# Reading the interface of a minibinder against a PIN domain protein

The binder covered a mostly helical patch on a PIN domain-containing protein from the DPANN group, where exposed leucine and isoleucine side chains lay beside a stretch rich in glutamate and aspartate. The structures and binding outcomes here came from a prediction model, and none was measured.

Target sequence: MDLVIDANILFAALIKKGKTEELLFKDNLHIFAPEFIFEEFEKYSSLILEKTERSKEEFEKLIEILRKRIKIISSEETEEYLIEAIKICPDKKDTDYFALALKMNCAIWSNDNTIKAKQNRIDIYSTEDLMKLI

Starting binder, 94 residues: SKLKKIKKKAEKELKELEKEVEEENPDLPEVKMEAIKAAMQFIARTVMMNKRKGISPEEMKARAKRRVTKNLPDIAPKEVRQKMIDFHNKFVDM

The predicted pose of the binder on its target:
Amino acid sequence: MDLVIDANILFAALIKKGKTEELLFKDNLHIFAPEFIFEEFEKYSSLILEKTERSKEEFEKLIEILRKRIKIISSEETEEYLIEAIKICPDKKDTDYFALALKMNCAIWSNDNTIKAKQNRIDIYSTEDLMKLI
Amino acid sequence: SKLKKIKKKAEKELKELEKEVEEENPDLPEVKMEAIKAAMQFIARTVMMNKRKGISPEEMKARAKRRVTKNLPDIAPKEVRQKMIDFHNKFVDM
């Protein structure tokens, strides 16, 4: 199963051990993200470090592992999907994730109820939804 | 750091370019205008990443010209695409 993750899925795994981390490493899940997801992480890294229940060593090791686990897709590969992504995307901040989901023809893994409720062109799977599907 | 200063200057110039393109193209559909703005943000992010990777200015400029020429004709008018290339190349040289 191919999935695009949003930044909050990455942040959730970094903050607390649990289902998000477990799902990210399932062999039958193929995890994609836009190339700037780690720039978003850097923007919020101090806040994430303040909130994390992980040791600093665990946190840094998990980031290293996740950089290898997540397949990063360049913005060049998604640009031709921008018009359609903008048309369907409820919030402009999510355009990049929608463009990638259109390119990959796959669902977005997100716990954002707004994007789930306000459009039906791209399937939105919450963490709870994914736990039921696997 | 020097890259932080470059990024801040480029973000300011990007906002100015977005305003200029909007004012000069009042007849563009809103969806195309928003796609142009998103593409300009992609360009700016890509330059920062390529600077950190040590990609040469010449290679960065060649990649941007191919990308804008291949991917954006259905989104942006020719004049706007040229402005996007010019902004990219100015940012590369910062």

The binder's second helix supplied most of the contacts, helped by its third helix and a loop. Each candidate carried one mutation made on the best design so far, called the reference.

## Candidate 1: R67K

Binder R67, in the third helix, rested against target E76 and E79 and formed a salt bridge with E79. The predicted affinity of the R67K variant, set against the reference, came out behind. No reliable binding pose emerged. Lysine kept the positive charge, so arginine's reach or its flat, hydrogen-bonding guanidinium group probably mattered.

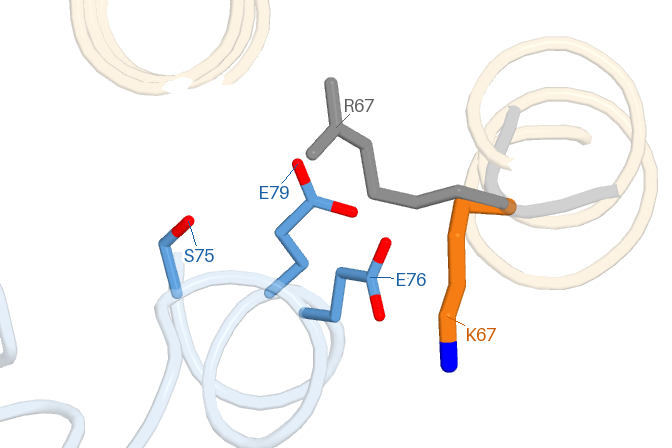
R67K laid onto the earlier design's pose, with the old side chain in gray, the new one in orange and target S75, E76 and E79 in blue. These views use one predicted model apiece and draw its polar contacts as dashes; a bond that most other predictions lack is treated as absent in the text.

## Candidate 2: R67H

Histidine next replaced the same arginine, the partner of target E79. In this model, R67H appeared to leave the binder worse at binding the target. Its placement was again uncertain. Being shorter and mostly neutral, histidine presumably could not reproduce arginine's hold on the glutamate.

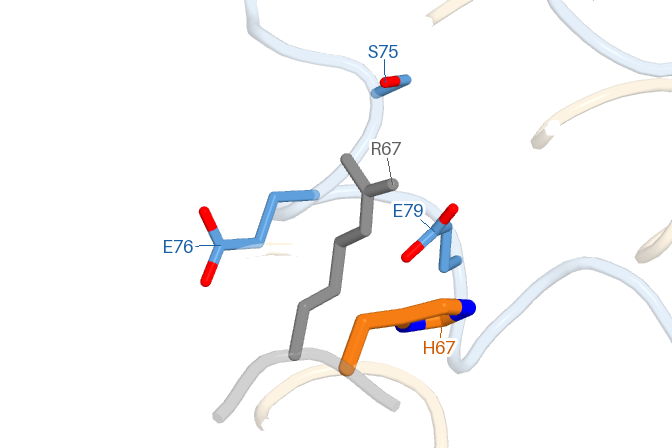
R67H with target S75, E76 and E79.

## Candidate 3: M49R

Binder M49, in the second helix, lay against target E35. Owing to M49R, the complex was predicted to strengthen, and this candidate became the reference.

The arginine formed a salt bridge with E35, likely a better match for an acidic neighbor than nonpolar methionine. Elsewhere, binder K32 met target I83 and binder R45 paired with target E39. Binder R52 lost its bridge to E39, and binder E34 kept its bridge to target K92 but no longer packed against it.

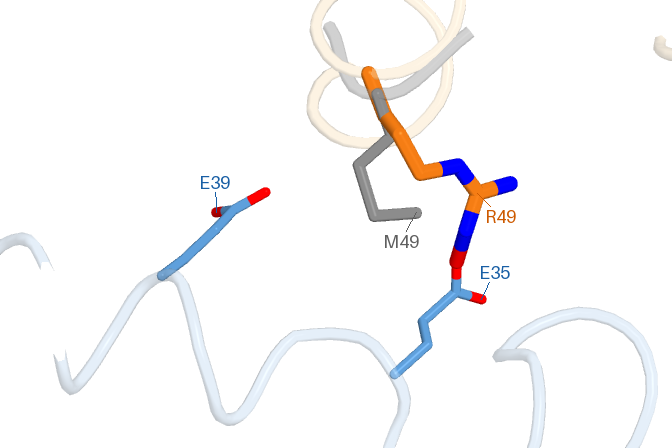
M49R with target E35 and E39.

## Candidate 4: I36V

Binder I36 belonged to the second helix but made no lasting contact with the target. Here's what I36V did to this binder: it sharply lowered predicted affinity. The model found no convincing pose, so contacts could not explain the drop. Trimming the side chain may have disturbed the binder's internal packing.

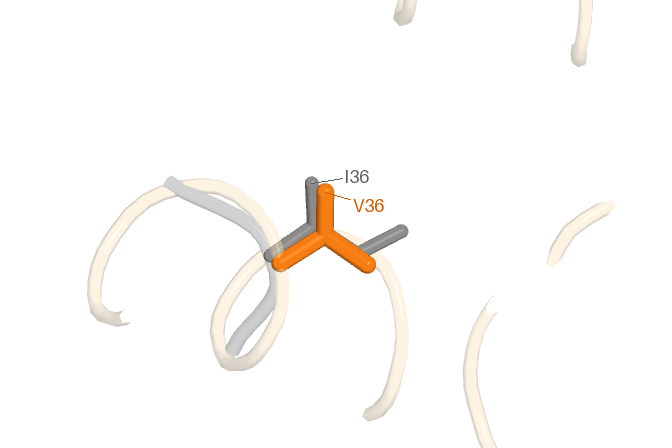
I36V laid onto the earlier design's pose, with no target residue close enough to draw.

## Candidate 5: A39L

Binder A39, also in the second helix, only grazed target L82. The thing to know about A39L is that it greatly weakened the modeled interaction. The binder could not be placed reliably, perhaps because leucine needed more room than this close approach allowed.

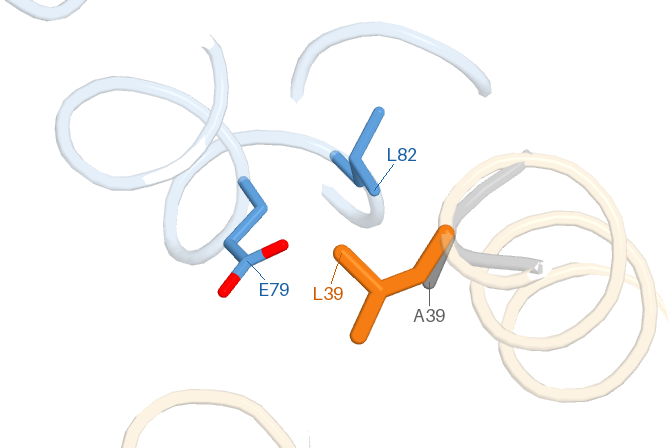
A39L laid onto the earlier design's pose, beside target E79 and L82.

## Candidate 6: H88F

Binder H88 sat in the fourth helix, without a consistent partner on the target. The modeled complex suggested that H88F, versus the reference, loosened binding severely. No dependable pose was left to show why. Losing histidine's polar ring might have unsettled the binder's own fold.

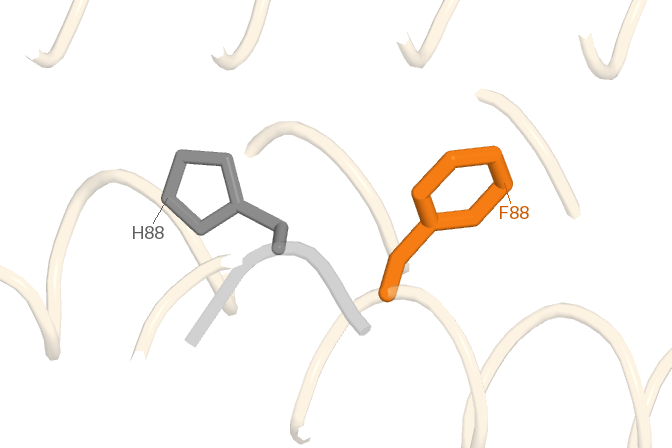
H88F, with no target residue near enough to show.

## Candidate 7: E34V

Binder E34, in the second helix, leaned on target I86 and made a salt bridge with target K92. Set against the reference, the E34V variant came out behind in computed affinity. Valine still touched I86 but could not pair with the lysine, which suggested that the charge had been useful.

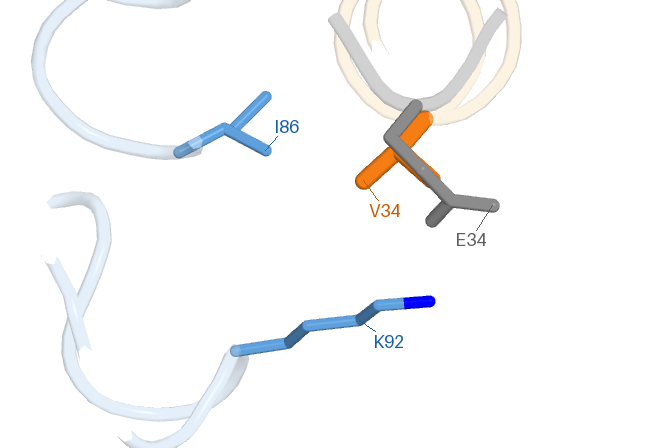
E34V with target I86 and K92.

## Candidate 8: F42R

Binder F42, midway along the second helix, nestled among target F36, S75, E79, L82 and D96. In this model, F42R appeared to leave the binder far better at binding the target. The reference now carried M49R+F42R.

Arginine kept contact with target S75 and L82, hydrogen-bonded to T78 and the S75 backbone, and formed a salt bridge with D96. The likely lesson was that this site held polar groups that a phenyl ring could cover but never satisfy. Binder R52 also regained its bridge to target E39, while binder I75 took up contact with target L82 and binder A38 gave it up.

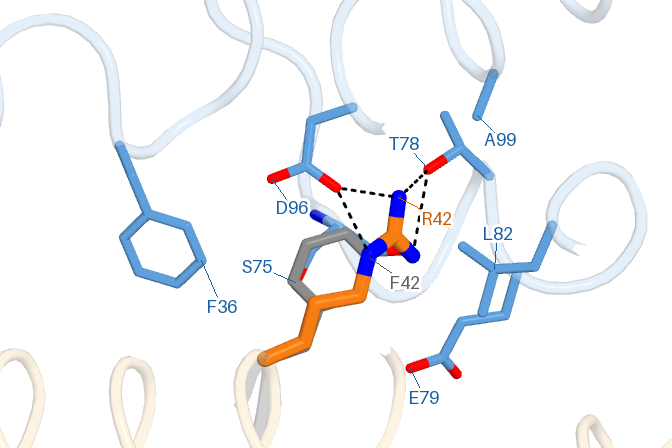
F42R among target F36, S75, T78, E79, L82, D96 and A99.

## Candidate 9: A39L

Leucine was tried again at binder A39, which still only brushed target L82 in the new reference. Owing to A39L, the modeled complex weakened.

This time leucine settled against target E79 and L82. However, binder R45 lost its bridge to target E39, and binder N71 and I75 stopped packing against target E79 and L82, respectively. The added bulk probably displaced more useful contacts.

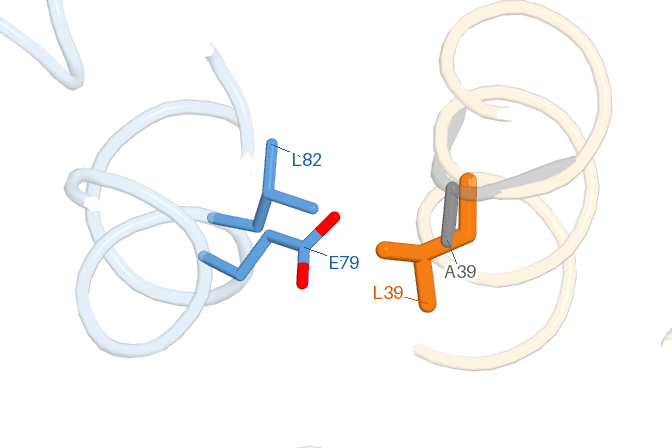
A39L with target E79 and L82.

## Candidate 10: R45Y

Binder R45, in the second helix, lay against target F36 and formed salt bridges with target E39 and D96. Here's what R45Y did: it lowered predicted affinity by a wide margin.

Tyrosine touched F36 and E39 without pairing with the acids. Binder R42 also lost its hydrogen bonds to target S75 and T78 and its contact with L82. New contacts from binder K7 to target E39 and binder A38 to target L82 apparently could not compensate for the disrupted polar network.

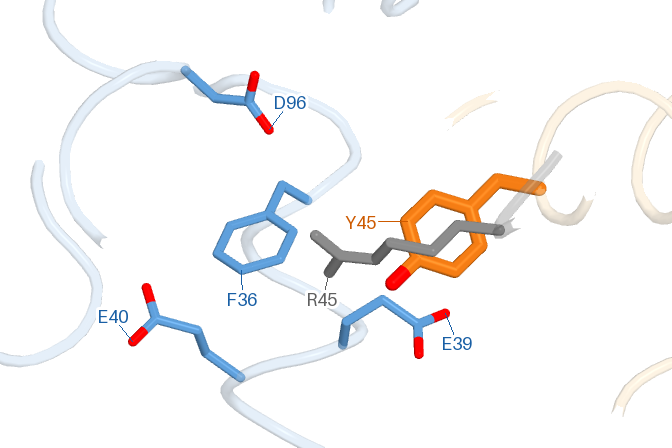
R45Y with target F36, E39, E40 and D96.

## Candidate 11: P73K

Binder P73 occupied a loop and had no persistent target contact. The thing to know about P73K is that it left the predicted interaction about the same, and it was not kept.

Lysine found no steady partner either. Binder A35 and R49 gained contacts with target I83 and E39, respectively, while binder L72 and I75 lost theirs with target E79 and L82. These shifts may have roughly canceled.

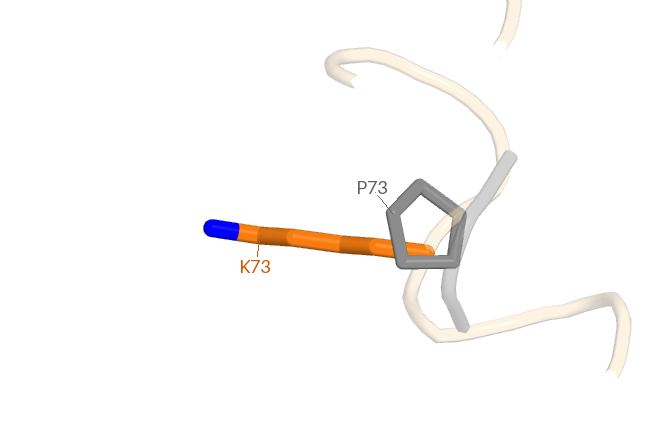
P73K, with no target residue within drawing range.

## Candidate 12: K78P

Binder K78, in the fourth helix, did not regularly touch the target. The modeled complex suggested that K78P hardly changed binding, so the reference stayed.

Proline likewise made no lasting contact, although binder R45 lost its bridge to target D96. Proline often breaks helices, but may have been tolerated here because it sat near the start of one.

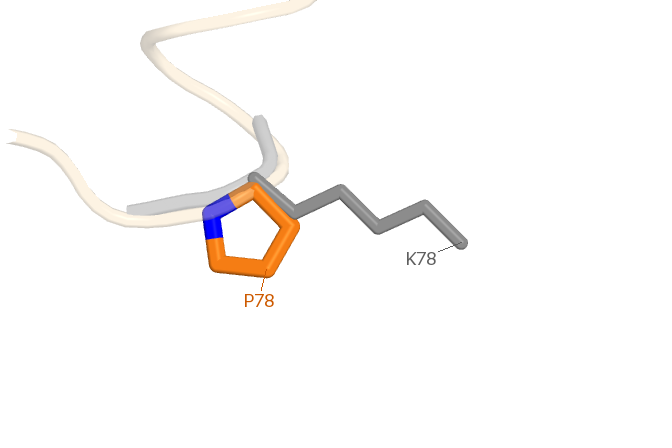
K78P, with no target residue close enough to appear.

## Candidate 13: A35M

Binder A35, in the second helix, made only glancing contact with target L82, I83 and I86. The expected affinity of the A35M variant came out far behind the reference. No trustworthy pose was found. Methionine suited those hydrophobic neighbors chemically, so lack of space was the likelier problem.

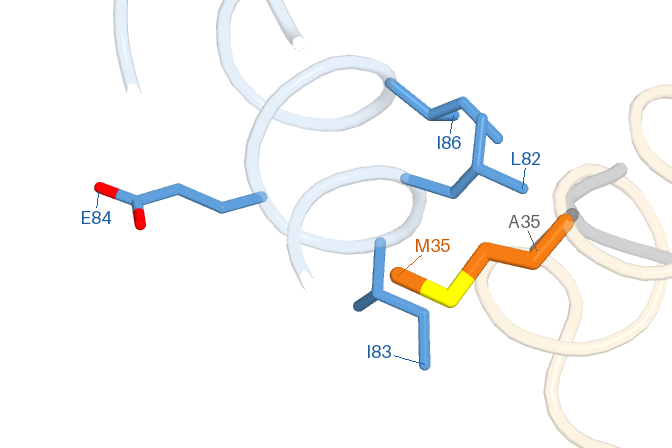
A35M laid onto the earlier design's pose, near target L82, I83, E84 and I86.

## Candidate 14: N71R

Binder N71, in the third helix, sat against target E79 and hydrogen-bonded to it and to the backbone of target E76. In this model, N71R appeared to make a poorer binder.

Arginine rested on E76 and bridged to target E80, giving up the original hydrogen bonds. Asparagine's short-range fit was probably worth more than an added charge pair.

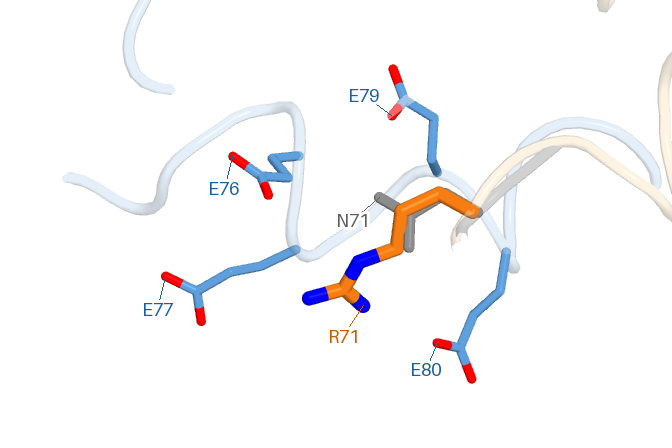
N71R with target E76, E77, E79 and E80.

## Candidate 15: A39F

Phenylalanine replaced binder A39, the alanine skimming target L82. Owing to A39F, the complex was computed to weaken.

The ring met target E79, and binder A35 gained contact with target I83. Meanwhile, binder R45 lost its bridge to target E39, binder N71 its bond to the target E76 backbone, and binder L72 its contact with E79. As with leucine, bulk seemed to push neighbors out of place.

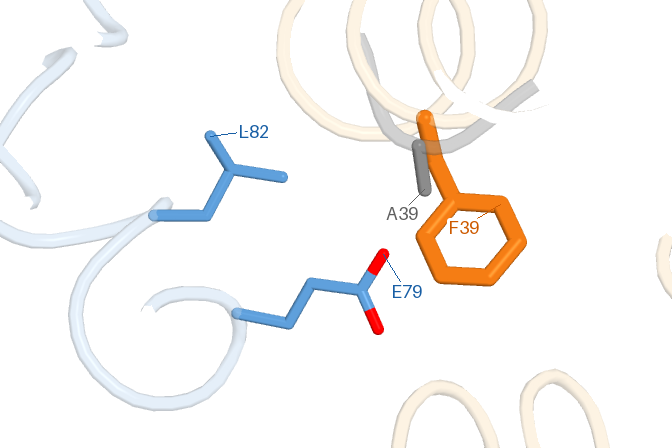
A39F with target E79 and L82.

## Candidate 16: R45F

Phenylalanine went in at binder R45, which had touched target F36 and paired with target E39 and D96. Here's what R45F did: it cut modeled affinity steeply.

The ring contacted target E35, F36 and E39, binder A38 reached target L82, and binder R49 bridged to target E76. Binder R42 kept its hydrogen bonds this time, so losing R45's salt bridges was the likeliest cause shared with tyrosine.

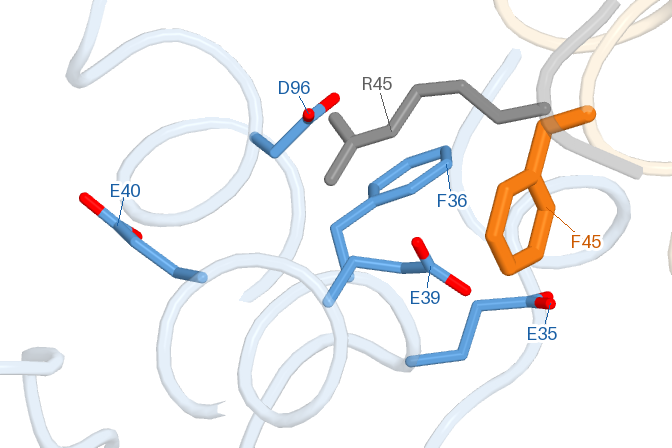
R45F with target E35, F36, E39, E40 and D96.

## Candidate 17: A35V

Valine replaced binder A35, which had lightly touched target L82, I83 and I86. The thing to know about A35V is that it greatly weakened the predicted interaction. As with methionine, the pose was unresolved, suggesting that even a short branched side chain was too large.

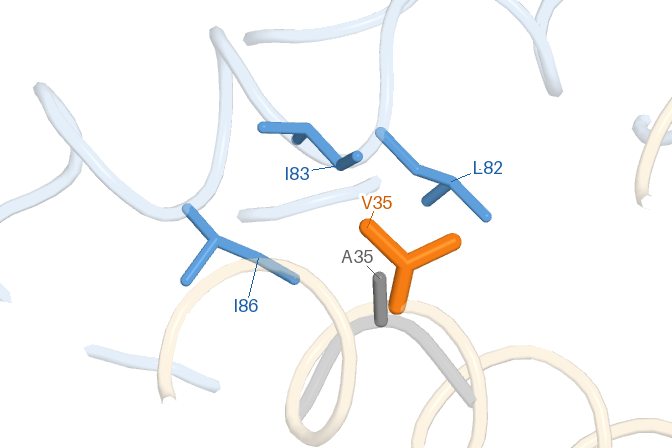
A35V laid onto the earlier design's pose, near target L82, I83 and I86.

## The final design: M49R+F42R

The best design was candidate 8, carrying M49R+F42R. It had a confidently modeled interface and was predicted to bind far better than the start.

Final sequence: SKLKKIKKKAEKELKELEKEVEEENPDLPEVKMEAIKAAMQRIARTVMRNKRKGISPEEMKARAKRRVTKNLPDIAPKEVRQKMIDFHNKFVDM

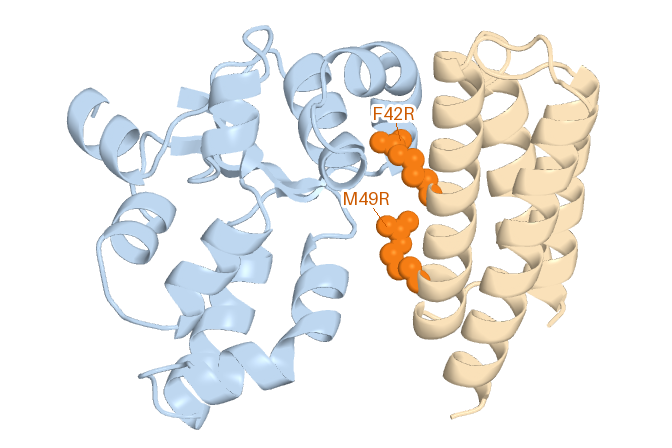
The whole final complex, with the target in pale blue, the binder in pale orange and the side chains changed by M49R+F42R as orange spheres.

## What this target wanted from a binder

The predictions favored arginines facing the acidic surface: binder R42 at target D96, with hydrogen bonds to S75 and T78, binder R45 at target E39 and D96, binder R49 at target E35, and binder R67 at target E79. Positive charge alone was not enough, since lysine fell short at binder position 67 and asparagine outperformed arginine at 71. Opposite target K92, the acidic binder E34 was preferred to valine.

Binder V31, K32 and I75 covered the hydrophobic patch around target I83, and binder R52 paired with target E39, although none of these was varied. Next to that patch, the predictions favored small alanines at binder positions 35 and 39.

The models argued against enlarging those alanines or putting aromatic rings at binder positions 42 and 45. They also favored keeping binder I36 and H88, so a lack of target contacts did not make a position safe to mutate.